Mutating a nanobody against a DUF2283 domain-containing protein

The target is a DUF2283 domain-containing protein from Thermoprotei: MSDQENKKFNIYDLNNLWIEYDKQNDSLYIYFAPENVEAEESFLIGDDVIVAVKDDSLISITIMNFSKRIGVELC

The starting nanobody, numbered sequentially rather than by an antibody scheme: DVQLQESGGGSVQAGGSLTLSCTASGLTFSNYLFGWYRQAPGKERELIATILNDGQINYKDSVQGRFIITRDNTGDNTKSTVTLQMNRLKPEDTAVYYCNTFNINKHVWTWGQGTRVTVSS

All structures and binding outcomes here are computed, not measured.

What does N53Y do in the binder's CDR2? The variant ranks higher than the starting design and becomes the parent. The asparagine has no stable contact, whereas the tyrosine lies against target E41 and S42 and hydrogen bonds to the S42 backbone, probably helped by its longer reach. Binder N58 also gains a hydrogen bond to target D47.

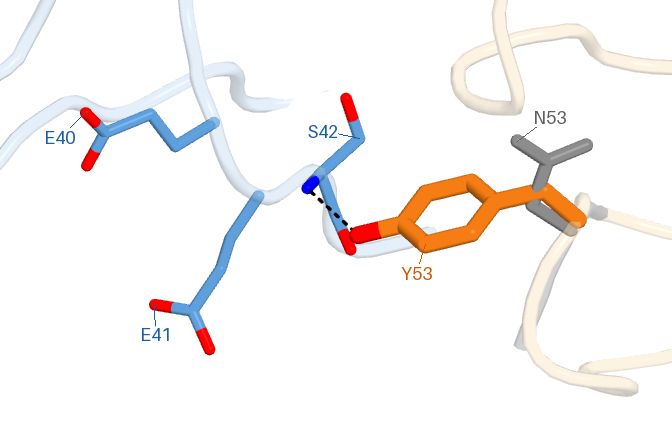
N53Y beside target E40, E41 and S42, with the old side chain gray, the new one orange and target residues blue. The close-ups each come from a single predicted structure, whose polar contacts are dashed; the text counts only contacts that most of the models share.

What about L33F/F102I/I104Y, spanning CDR1 and CDR3? This variant ranks far lower. In the parent, binder L33 meets target M64, F102 meets Y29, I50 and T62, and I104 meets I50. Two new rings may crowd this largely hydrophobic patch, but the variant cannot be placed reliably, so the cause is uncertain.

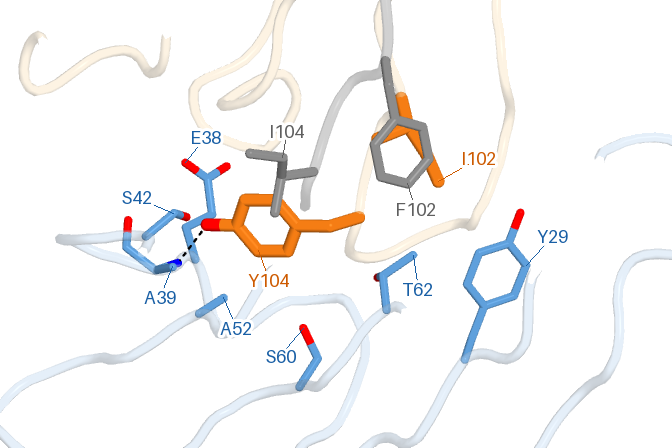
I104Y and F102I near target Y29, S42, A52 and T62.

How does L52I fare in CDR2? It is computed to be unfavorable. Both isomers rest against target S42, F43 and L44, so the direct contacts do not explain the drop. Isoleucine branches closer to the backbone and may shift the fit, since binder N58 loses its hydrogen bond to target D47 and binder N105 its packing against target A39.

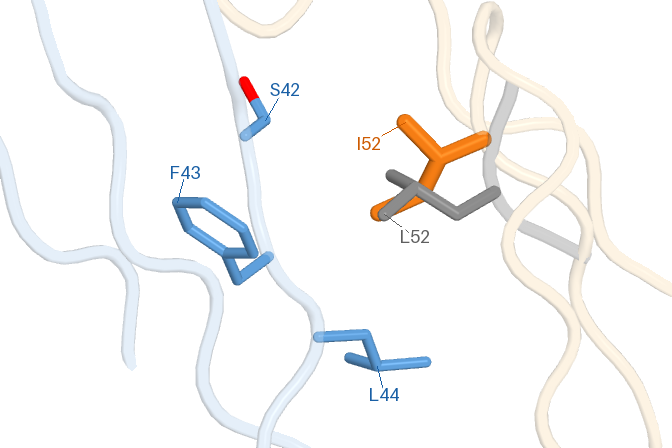
L52I with target S42, F43 and L44.

What happens with K106Y/H107L in CDR3? By the model, the variant is much less likely to bind, and its position on the target is unresolved. The parent's K106 grazes target E38, while its H107 sits against target Y29 and Y31 and hydrogen bonds to the latter. Giving up a positive charge and a polar ring together may be costly here.

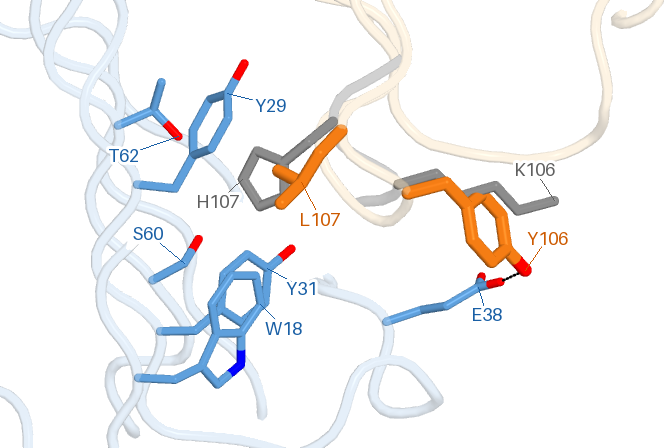
H107L and K106Y near target Y29, Y31 and E38.

How does F29L/I104F/N105G compare? It ranks far below the parent, with no dependable binding mode. Binder F29 has no lasting target contact, but I104 touches target I50, and N105 lies along target E38 and A39, hydrogen bonding to the A39 backbone. Glycine removes that side chain and loosens CDR3, while phenylalanine adds bulk; either could matter.

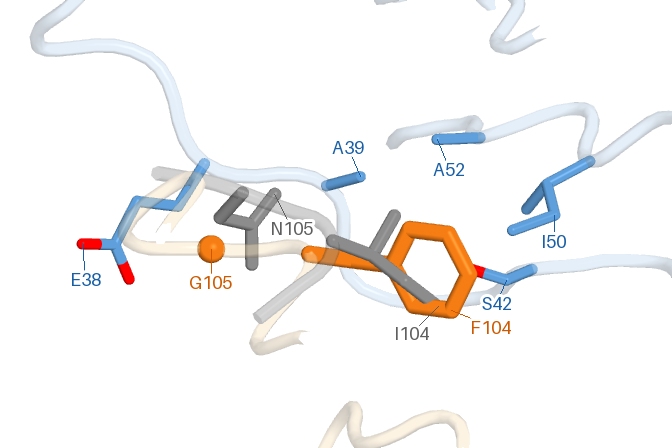
I104F and N105G, with the variant laid onto the parent's pose, near target E38, A39 and I50.

What does N105Y/H107W/W109H do to CDR3? The combination is computed to be strongly unfavorable, and the model cannot settle on a complex. In the parent, these three residues hydrogen bond to the target's A39 backbone, Y31 and Y29, respectively, and W109 also covers target N25 and M64. Resizing all three plausibly disrupts that arrangement.

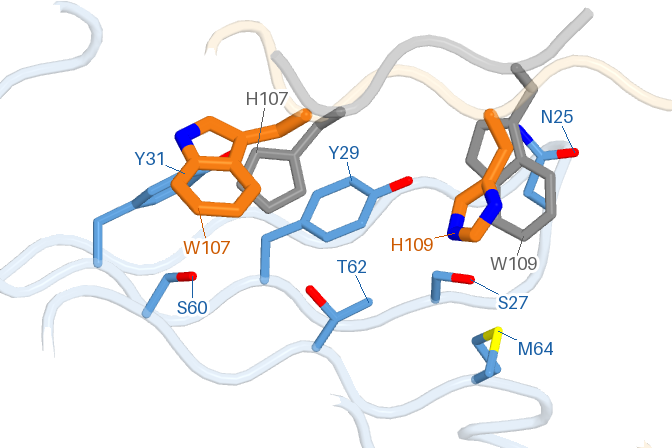
H107W and W109H near target N25, Y29, Y31 and M64.

And H107R by itself? This variant ranks higher and is the new parent. Arginine keeps the contact with target Y29 and reaches W18, giving up histidine's contacts with Y31. Its long, positive side chain may suit an aromatic surface with acidic residues nearby. Binder N31 also gains a hydrogen bond to the target's A39 backbone.

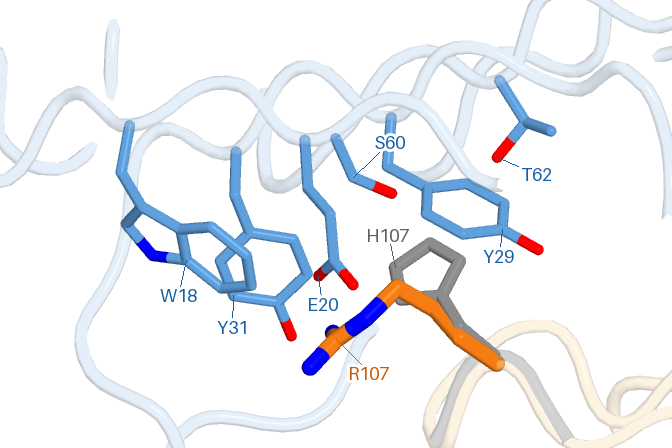
H107R among target W18, E20, Y29 and Y31.

What comes of Y53R/N105M/R107I? Binding is much less likely, by the model, which finds no trustworthy placement. The mutations remove the binder's Y53 ring from beside target E41 and S42, its N105 amide from beside A39, and its R107 charge from beside W18 and Y29. Their separate costs cannot be told apart.

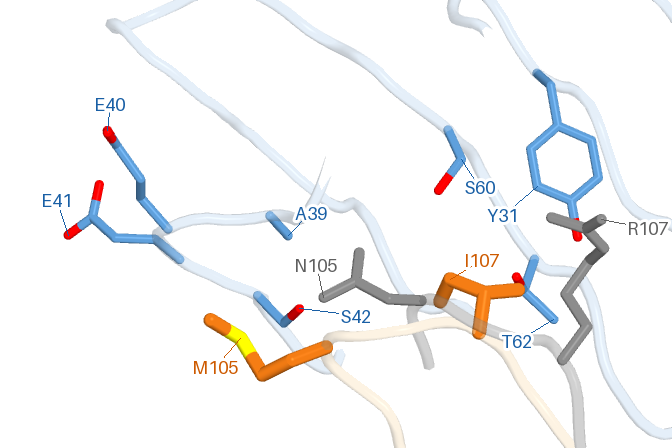
R107I and N105M near target Y31, A39, S60 and T62.

How does the pair Q56R/W109F do? It ranks far lower, and no reliable complex emerges. The parent's Q56, in CDR2, hydrogen bonds to the target's L44 backbone, and its W109 to target Y29. Arginine changes both reach and charge, and phenylalanine lacks a hydrogen bond donor, so either site could be responsible.

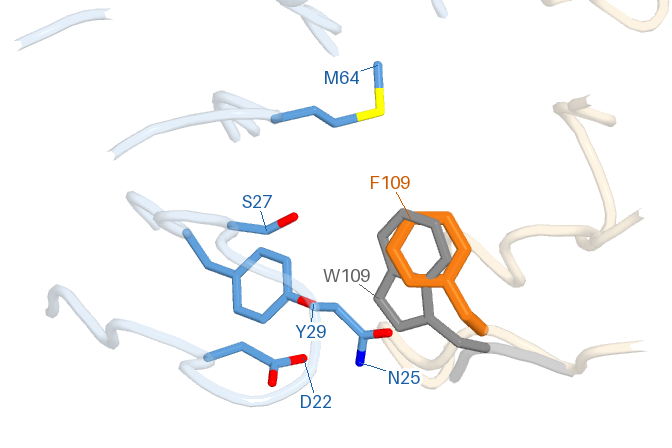
W109F, with the variant laid onto the parent's pose, near target N25, Y29 and M64.

What is the effect of N31L/F102L? The pair is computed to be favorable, and both mutations are carried forward. In CDR1, binder N31 trades hydrogen bonds to target A39 and S42 for leucine's packing along A39, E40 and E41, whose carbon atoms can accommodate a nonpolar neighbor. In CDR3, the smaller L102 leaves target Y29 and only brushes I50 and T62. Binder R107 gains a salt bridge to target E20. This variant cannot divide the credit between the two mutations.

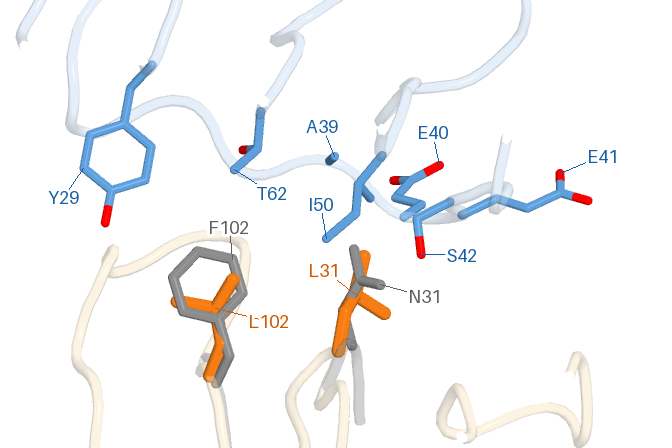
N31L and F102L with target Y29, A39, E40, E41, I50 and T62.

What about Q56Y? The variant ranks far below the parent. Tyrosine still touches target L44, but glutamine's hydrogen bonds to the S42 and L44 backbone are gone, as is the salt bridge from binder R107 to target E20. The exposed backbone of a target strand apparently needs a well-placed polar partner more than a ring.

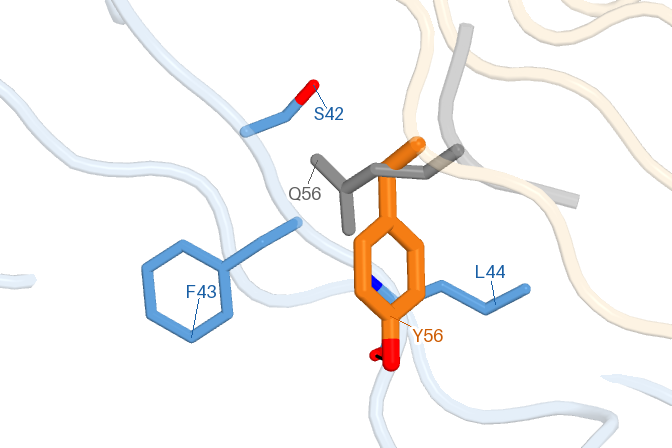
Q56Y with target S42, F43 and L44.

How does L52I/I57K fare in CDR2? By the model, it is less likely to bind. Binder position 52 still meets target F43 and L44, and position 57 still only skims L44. However, binder Y53 and Q56 lose their hydrogen bonds to the target's S42 backbone, which a new backbone bond from binder N105 to target Y31 apparently does not offset. The result echoes L52I alone, so it says little about the lysine.

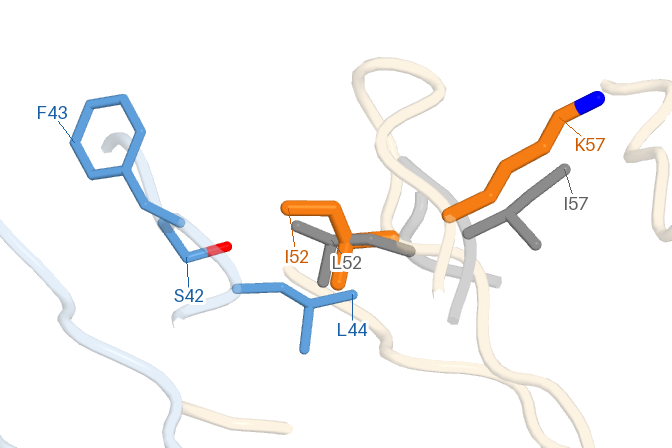
L52I and I57K beside target S42, F43 and L44.

What does F29N/D54N/K106R bring? The variant ranks higher and takes over as parent. Binder position 29 stays clear of the target, and R106 keeps lysine's salt bridge to target E38. Binder D54 scarcely reaches target S42, whereas N54 hydrogen bonds to its backbone; an amide can donate such a bond and removes a negative charge facing an acidic target. That is a plausible contribution, though not an isolated one. Binder Q56 loses its own bond to target S42, and R107 its salt bridge to target E20.

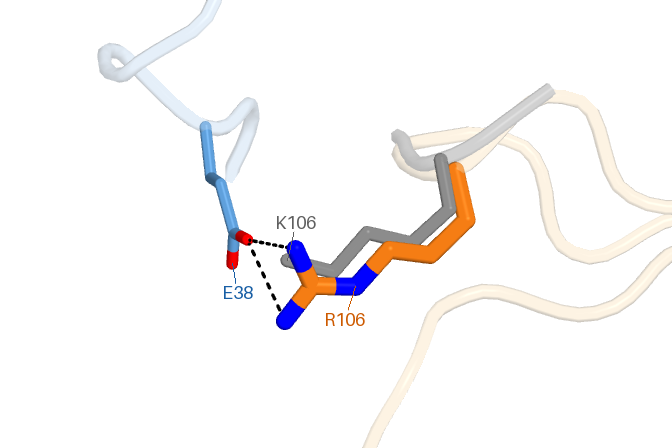
K106R with target E38.

What does W109F do alone? It ranks about level with the parent, so tryptophan stays. Phenylalanine loses the hydrogen bond to target Y29 but keeps contact with N25 and M64 and adds S27, while binder R107 regains its salt bridge to target E20. An aromatic ring seems sufficient here. That casts suspicion on Q56R in the earlier pair, although the parent has since changed.

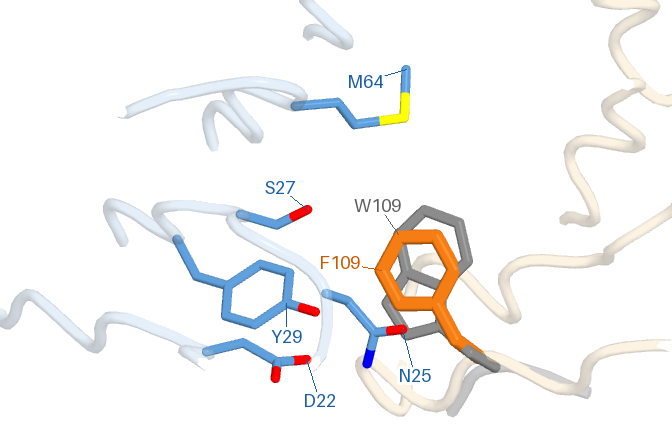
W109F among target N25, S27, Y29 and M64.

How does Q56N/I104L/R107N turn out? It is computed to be highly unfavorable, with no well-defined complex. In the parent, Q56 hydrogen bonds to the target's L44 backbone, I104 touches target I50, and R107 lies against target Y29 and Y31, hydrogen bonding to Y31 and forming a salt bridge with E35. The shorter asparagines may fail to span these distances, though the leucine could also contribute.

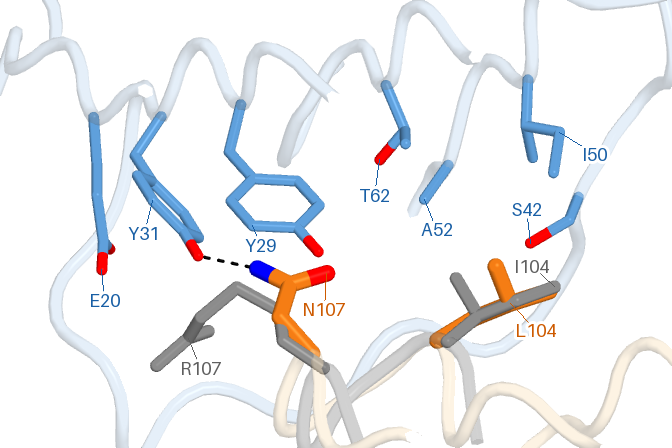
R107N and I104L near target Y29, Y31 and I50.

What happens with L31N, a return to the starting residue? It ranks lower, and leucine is kept. Asparagine recovers a hydrogen bond to target S42 but loses the packing along A39, E40 and E41, and small contact gains by binder L33, L52 and Y53 do not compensate. This isolates position 31 and suggests that leucine contributed to the gain from N31L/F102L.

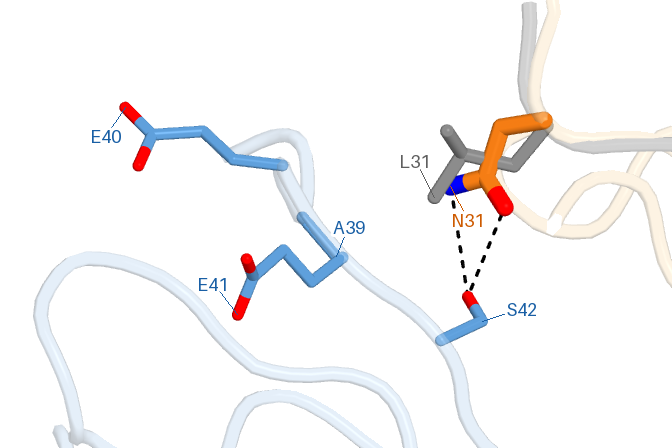
L31N beside target A39, E40, E41 and S42.

Which design is best overall? It carries F29N/N31L/N53Y/D54N/F102L/K106R/H107R, ranks far above the start and has a confidently predicted interface.

Its sequence is: DVQLQESGGGSVQAGGSLTLSCTASGLTNSLYLFGWYRQAPGKERELIATILYNGQINYKDSVQGRFIITRDNTGDNTKSTVTLQMNRLKPEDTAVYYCNTLNINRRVWTWGQGTRVTVSS

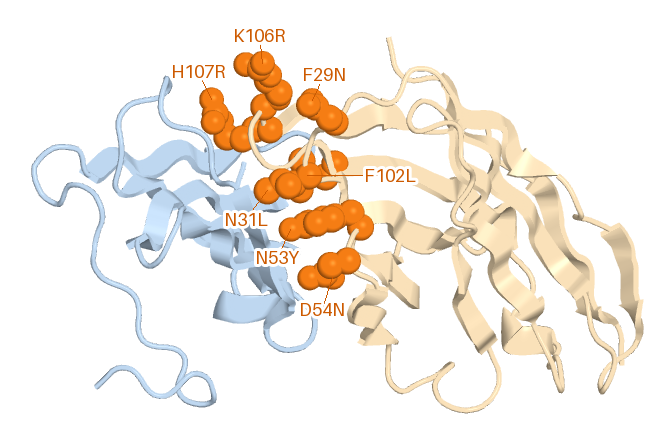
The final complex, with the target pale blue, the binder pale orange and side chains that differ from the start as orange spheres.

What does this target want from a binder? Along the target's E40 to L44 strand, the predictions favor packing combined with hydrogen bonds to the backbone. Binder L31 and L52 supply the packing, while Y53, N54 and Q56 supply the bonds, and N58 adds one to target D47. Binder L33 and I104 cover the hydrophobic L44, M64 and I50.

In CDR3, the predictions favor N105 against the target's A39 backbone, a positive residue at binder position 106 for target E38, arginine at 107 for the target's tyrosines and nearby glutamates, and tryptophan or phenylalanine at 109 over target N25 and M64.

They disfavor isoleucine at binder position 52, tyrosine at 56 and asparagine at 31. Every variant that replaces I104 or N105, or puts an uncharged residue in place of H107 or R107, ranks far lower too, but always with other mutations present, so those positions call for caution rather than a firm rule.